Nanobody variants against a bacterial Hsp90 ATPase activator homologue

The target is a bacterial Activator of Hsp90 ATPase homologue 1/2-like C-terminal domain-containing protein.

Target sequence: MTTPFFHGTFTLRRTWAATPQRIFRAWSDPAIKLQWFTGPMTDWTLTRHTLDFRVGGTELVTGRFNTSGMVPRFEARFHLIEPDQRLVYAYDLHHNDRFHSTTLASLILVPQGDKTEVAYTEQIVFFDGQDGTESRRHGTALQYDALDTLLHNGAIG

Starting nanobody, numbered sequentially along the chain: QVQLVETGGGLVQPGGSLRLSCTASGFTFSEYYMRWVRQAPGKGLEWLSGIFPGSDSTTYADSVKGRFTISRDNAKNTLYLQMNSLQPDDTAVYFCAAGKLTWFGILTEDDGFEYWGQGTQVTVSS

Modelled complex:
């Protein structure tokens, strides 16, 4: 028996009162990225983060959910980096040792006066026999809500 | 503490309708992803439908799309499943389940829902 694949796509859109440079730095600076990308740390404990932000570089995020003990692992490779404009990367997500999904992700920043329009798109294949697109969109929106907070609180110079 | 209690099951004739309810207590209902799942005699669990917190976006398995409608009333902490055009192969125990979505949409319990109801029997027969 072969578990079926599911394919999905979604786009999140935001308009932020921040320059493209400030928004892009939230992706490129590991100290800043850790503050929003991992979401609220009440549910899980980060055990490792590495970021080599260049074309062909990689990013690793892993930890452990506090109640279940499940170990999520995010492993990405950057494919296109156009500073302050566009970013493309692919990533794998594992739940413990189970290979859960592979994703192609893109970020596009467009200045609009003193604000920036942001479009983040994922194209996903899920390996676990379920269409996880809406749950991924919801979880990603939580990350972007955290980034919104950092941009408004002046935490990113 | 946490309870999910399904009601509304029973015996119906083919082509009939039923509305299931799932009343929740012990957690913040409006923040949870809610799901209906069924188990037919001698079979495994079959996911049917889910409804997301906040947006109330819904999803359906192909086997029930167009016939079943999931909804929620956060003021009453109640999840619903309206089932129309019922057929004998819809006979099953129907469960509601709750899970809280986290980082990348991962549930806090190992790939599954943390809270489950006891189930309600639906039987479709002449």
């Amino acid at each position: 028996m072969t578990t079926p694949f599911f394919h999905g796509t979604f786009t999140l859109r935001r308009t932020w009162a921040a320059t493209p440079q400030r928004i892009f730095r939230a992706w490129s600076d590991p100290a800043i990225k850790l503050q929003w990308f991992t979401g609220p740390m009440t549910d899980w404990t980060l055990t490792r983060h590495t970021l080599d932000f260049r074309v062909g570089g990689t990013e690793l995020v892993t930890g452990r959910f506090n109640t279940s003990g499940m170990v999520p692992r995010f492993e990405a490779r950057f494919h296109l980096i156009e500073p302050d404009q566009r970013l493309v990367y692919a990533y794998d997500l594992h739940h413990n040792d189970r290979f859960h999904s592979t994703t192609l992700a893109s970020l596009i920043l467009v200045p609009q006066g003193d604000k920036t329009e942001v479009a983040y798109t994922e194209q996903i294949v899920f390996f676990d026999g379920q269409d996880g697109t809406e749950s991924r969109r919801h979880g990603t929106a939580l990350q972007y809500d955290a980034l919104d907070t950092l941009l408004h609180n002046g935490a990113i110079g | 503490q946490v309870q999910l209690v399904e009601t509304g099951g029973g015996l119906v004739q083919p082509g009939g309708s039923l509305r299931l309810s799932c009343t929740a207590s012990g957690f913040t209902f409006s923040e949870y992803y809610m799901r209906w799942v069924r188990q037919a005699p001698g079979k495994g669990l079959e996911w049917l439908s889910g409804i997301f917190p906040g947006s109330d976006s819904t999803t359906y398995a192909d086997s029930v799309k167009g016939r079943f409608t999931i909804s929620r009333d956060n003021a009453k902490n109640t999840l619903y499943l309206q089932m129309n055009s019922l057929q004998p192969d819809d006979t099953a125990v129907y469960f509601c389940a709750a899970g809280k979505l986290t980082w990348f949409g991962i549930l806090t319990e190992d790939d599954g829902f943390e809270y489950w109801g006891q189930g309600t029997q639906v039987t479709v027969s002449s």

All structures and effects described here come from computation, not from experiment.

1. The first step makes T59I, F104Y and D110G in the starting nanobody, our initial reference. Phe104 in CDR3 touches target Phe37 and Phe74, and its backbone hydrogen-bonds to target Arg136; Thr59 and Asp110 have no lasting contacts. Predicted binding is greatly reduced, and no reliable pose emerges. A hydroxyl among aromatic rings may be costly, though any of the replacements could contribute.

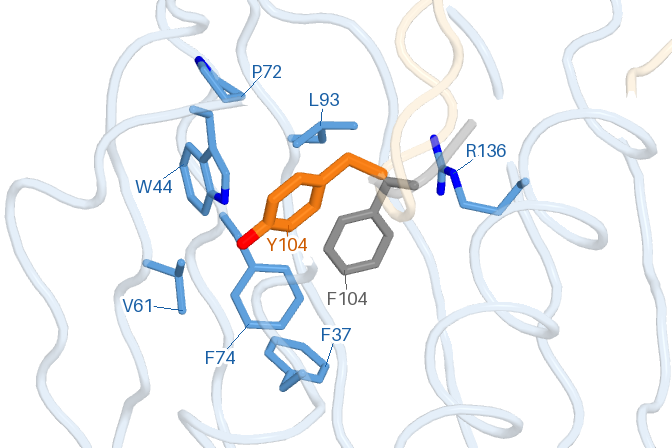
F104Y near target Phe37, Phe74 and Arg136, with the old side chain gray, the new one orange and target residues blue. In every panel, a dashed line is a polar contact in that particular model; the text follows the consensus of the predictions, so the two can differ.

2. W103F shrinks a CDR3 tryptophan that lies against target Thr38, Trp44, Val61, Pro72, Phe74 and Gln143. Predicted affinity increases, and this variant becomes the reference. Phe103 keeps target Thr38, Trp44 and Gln143, while its neighbour Phe104 gains target Leu93. The smaller ring may let this version of the loop settle better.

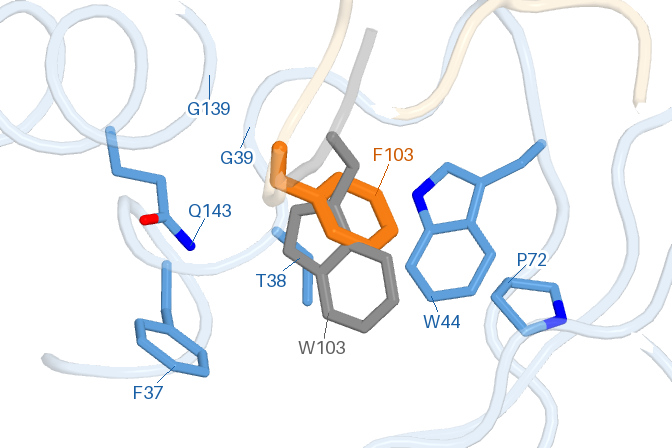
W103F among target Thr38, Trp44, Pro72 and Gln143.

3. Next come F103W, T108D and E114Q. Phe103 touches target Thr38, Trp44 and Gln143, Thr108 meets target Asp43, and Glu114 has no regular partner. Predicted binding is essentially unchanged, so the reference stays. Trp103 hydrogen-bonds to the target's Phe37 backbone, and Asp108 to target Thr67 and Ser68. Losses may offset these gains: Phe104 gives up its bond to target Arg136, and binder Ile106 leaves target Leu93.

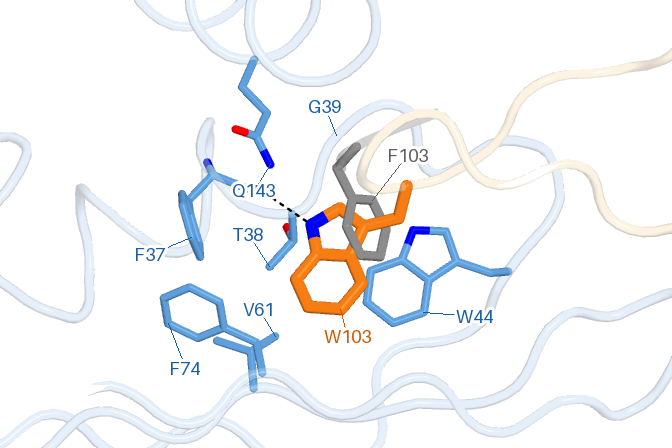
F103W beside target Phe37, Trp44, Val61 and Phe74.

4. T102Q and E109H alter a threonine resting on target Phe65 and a glutamate that grazes target Ser68. The pair is predicted to be strongly deleterious. With no dependable model of the complex, one can only suggest that glutamine is too long and polar for that aromatic surface.

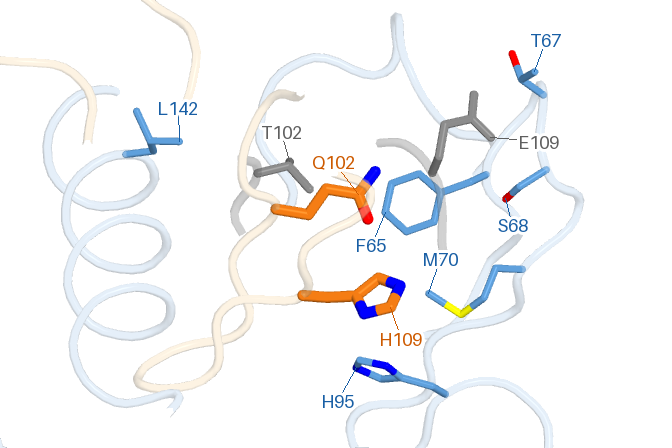
T102Q and E109H overlaid on the reference pose, near target Phe65 and Ser68.

5. F103W and T108D return, now with E109D. Phe103 again starts against target Thr38, Trp44 and Gln143, Thr108 against target Asp43, and Glu109 at the edge of target Ser68. Predicted binding is greatly improved, giving a new reference. Trp103 bonds to the target's Phe37 backbone and reaches its Val61, Pro72 and Phe74. Asp108 accepts hydrogen bonds from the backbone of target Thr67 and Ser68, a natural role for a carboxylate. Only positions 109 and 114 differ from step 3, which suggests that Asp109 matters, but its faint contact with target Ser68 does not explain why.

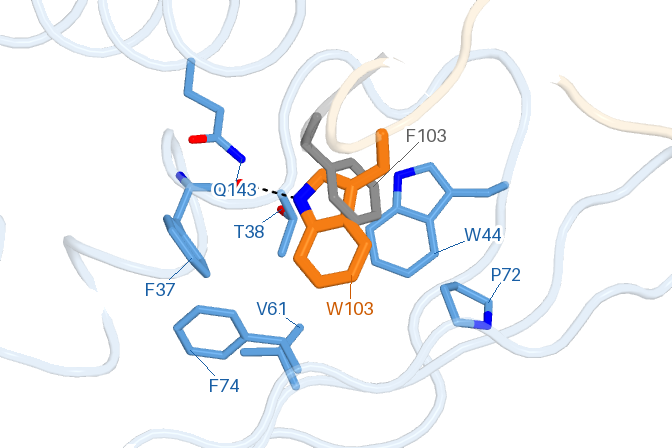
F103W with target Phe37, Val61, Pro72 and Phe74.

6. This step pairs W103F with I106V. Trp103 holds its bond to target Phe37 and the surrounding pocket, while Ile106 leans on target Phe65 and His95. Predicted affinity decreases sharply. Phe103 loses that bond and target Val61, Pro72 and Phe74, whereas Val106 keeps its partners and adds target Met70. Asp108 also loses its bond to the target's Thr67 backbone. Given step 2, either valine is costly or the preferred ring depends on the rest of the loop.

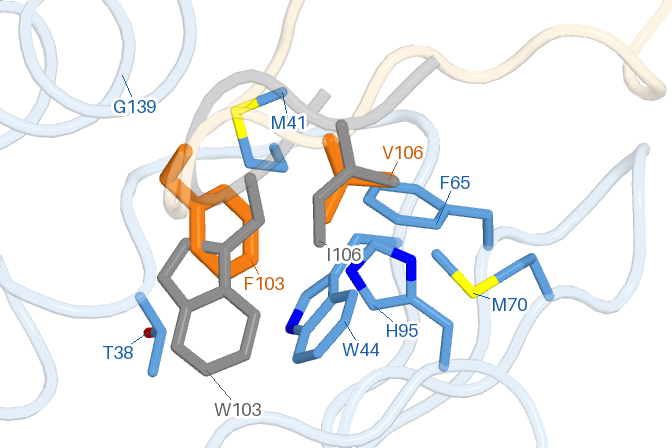
W103F and I106V near target Trp44, Phe65, Met70 and His95.

7. T102V is tried with E114Q. Thr102 touches only target Phe65, and Glu114 makes no persistent contact. The combination is predicted to be beneficial and becomes the reference. Val102 now meets target Asp43 and Trp44 as well, and Ile106 gains target Met70. Gln114 still has no partner, so the likelier cause is the exchange of a hydroxyl for a methyl beside aromatic rings.

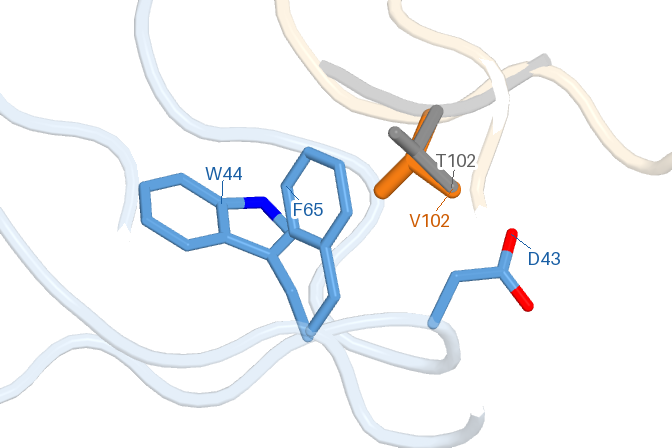
T102V against target Asp43, Trp44 and Phe65.

8. F52V and D109L follow. Phe52 in CDR2 lies along a target helix at Glu134, Ser135 and His138, while Asp109 has no stable contact. Predicted binding is much reduced, and the nanobody cannot be placed with confidence. Valine is probably too short to cover the helix, although losing Asp109 may also matter.

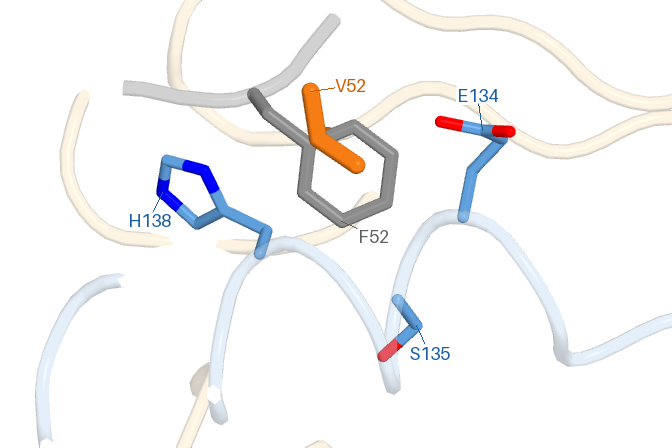
F52V beside target Glu134, Ser135 and His138.

9. K100R, W103F and F104L arrive together. Lys100 forms a salt bridge with target Asp43, Trp103 fills its pocket, and Phe104 contacts target Phe37, Phe74, Tyr91, Leu93, Arg136 and Gln143. The set is predicted to be about neutral and is not kept. Arg100 preserves the bridge, Phe103 retains most pocket contacts and adds target Phe65, and Leu104 holds only target Leu93 and Arg136. Smaller hydrophobic side chains seem tolerable in this combination.

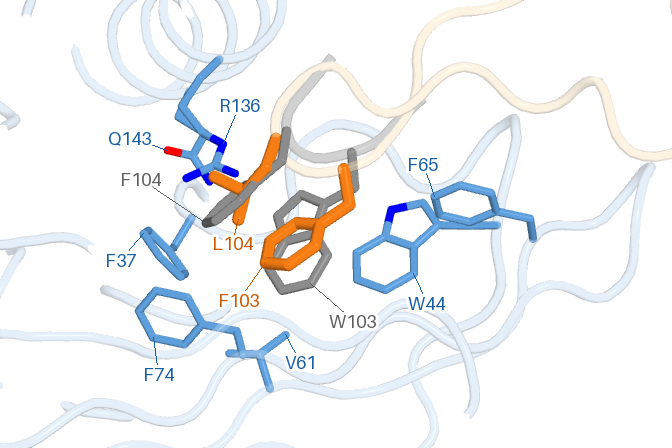
W103F and F104L among target Phe37, Trp44, Phe65, Phe74 and Arg136.

10. P53H changes only the CDR2 proline that sits against target His138. Predicted affinity decreases steeply, leaving no trustworthy pose. Histidine may crowd the helix, or the loop may need proline's rigidity.

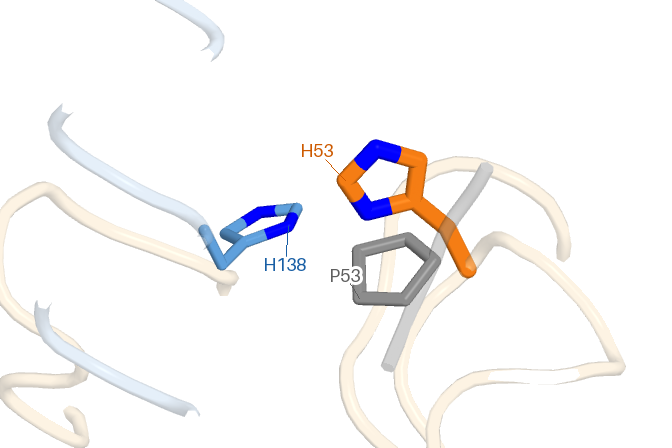
P53H overlaid on the reference pose beside target His138.

11. W103Y replaces the indole that bonds to target Phe37 and touches target Thr38, Trp44, Val61, Pro72 and Phe74. This replacement is predicted to be highly deleterious, and no convincing complex results. Since phenylalanine is sometimes accepted here, tyrosine's hydroxyl is the likely problem, perhaps because it finds no partner in a largely nonpolar pocket.

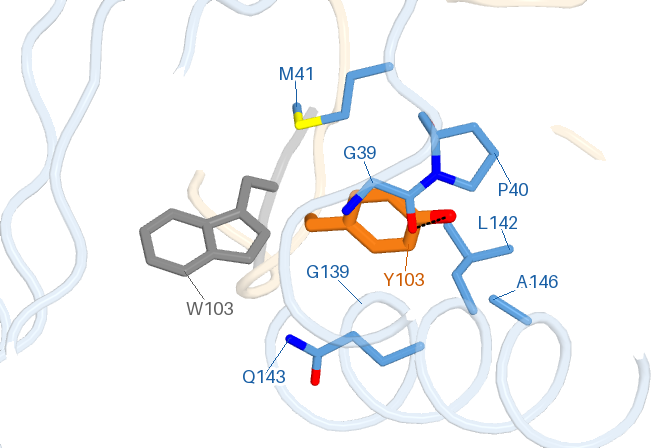
W103Y with target Gly39, Pro40, Met41, Leu142 and Gln143.

12. I106W enlarges a side chain nestled among target Phe65, Met70 and His95. Predicted binding is severely reduced. The pose is too uncertain to read contacts from, but an indole plausibly overfills a space that suits isoleucine.

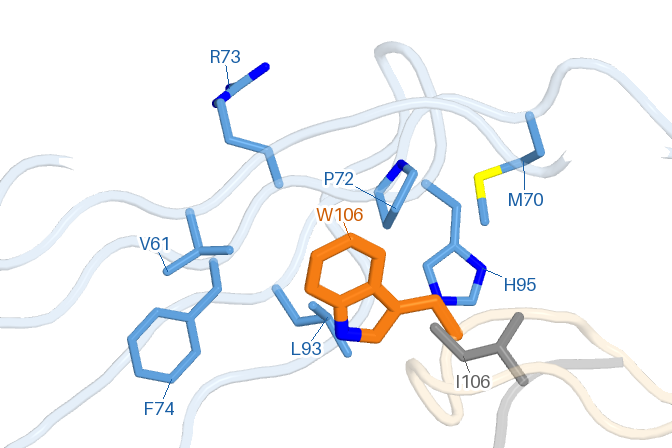
I106W overlaid on the reference pose near target Met70, Pro72, Leu93 and His95.

13. V102G and W103F change adjacent residues: Val102 touches target Asp43, Trp44 and Phe65, and Trp103 occupies the pocket by target Phe37. A large decrease in predicted affinity follows. Gly102 only brushes target Phe65, while Phe103 keeps most of the pocket but loses target Phe37. Glycine probably costs packing and loosens the loop, though its effect is not isolated.

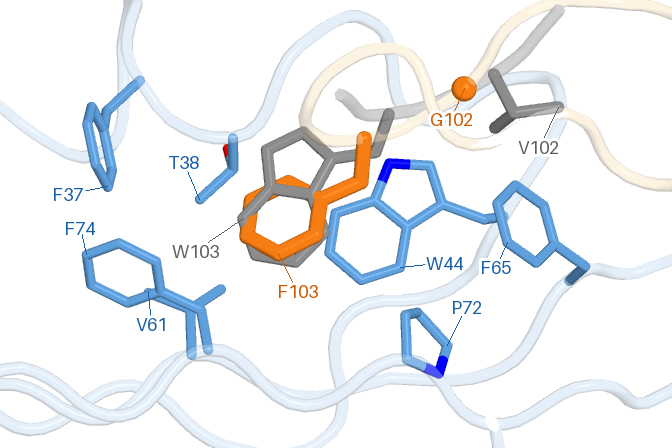
V102G and W103F near target Phe37, Trp44, Phe65 and Phe74.

14. This step combines P53A, S55R and D108N. Pro53 rests on target His138, Ser55 skims target Arg137, and Asp108 hydrogen-bonds to target Thr67 and Ser68. Together they are predicted to be very deleterious, with no well-defined binding mode. A neutral amide may hold that target loop less well than a carboxylate, but the CDR2 replacements could equally be responsible.

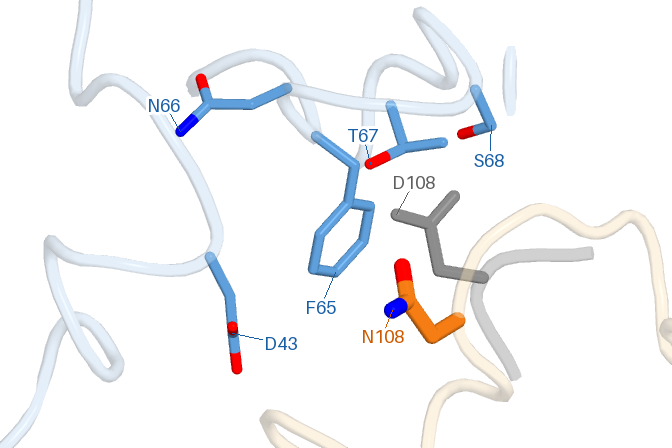
D108N beside target Phe65, Thr67 and Ser68.

15. F104Y is now tested alone, on a ring surrounded by target Phe37, Phe74, Tyr91, Leu93, Arg136 and Gln143. Predicted binding is greatly reduced, again without a credible pose. The added hydroxyl probably clashes or is buried unpaired, which fits both step 1 and the tolerance of leucine in step 9.

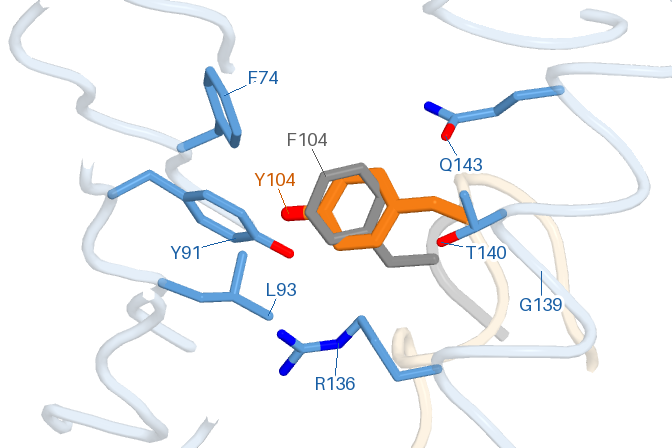
F104Y among target Phe74, Tyr91, Leu93 and Arg136.

16. S57Y, I106Y and D109H each introduce a ring. Ser57 hydrogen-bonds to target Glu134, Ile106 touches target Phe65, Met70 and His95, and Asp109 lacks a consistent partner. Predicted affinity decreases greatly, and the pose is unresolved. Crowding at position 106 would agree with step 12, although the other replacements may add to the loss.

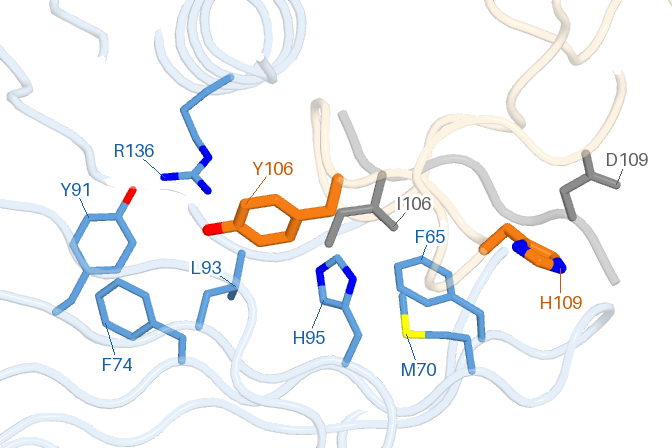
I106Y and D109H with target Phe65, Met70, Leu93 and His95.

The best design of the series is the reference from step 7. It carries T102V, T108D, E109D and E114Q, has a confidently modelled interface, and shows greatly improved predicted binding over the start.

Final sequence: QVQLVETGGGLVQPGGSLRLSCTASGFTFSEYYMRWVRQAPGKGLEWLSGIFPGSDSTTYADSVKGRFTISRDNAKNTLYLQMNSLQPDDTAVYFCAAGKLVWFGILDDDDGFQYWGQGTQVTVSS

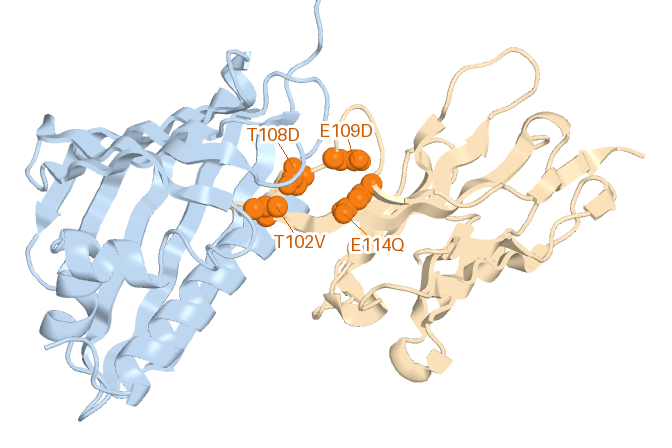
The final complex, with the target pale blue, the binder pale orange and side chains that differ from the start as orange spheres.

Against this target, the predictions favor a hydrophobic CDR3 core: valine at 102 beside target Trp44 and Phe65, tryptophan at 103 bonded to the target's Phe37 backbone, phenylalanine at 104 and isoleucine at 106. Phenylalanine at 103 suits some backgrounds, including one with leucine at 104.

Around that core, they favor a positive side chain at 100 facing target Asp43, and aspartate at 108 for target Thr67 and Ser68, accompanied by aspartate at 109. In CDR2, Phe52 and Pro53 cover the target helix near His138, with Ser57 bonding to target Glu134.

The clearest things to avoid are tyrosine at 103 or 104, tryptophan at 106 and histidine at 53. Glycine or glutamine at 102 and valine at 52 also look unfavorable, though they appear only alongside other replacements.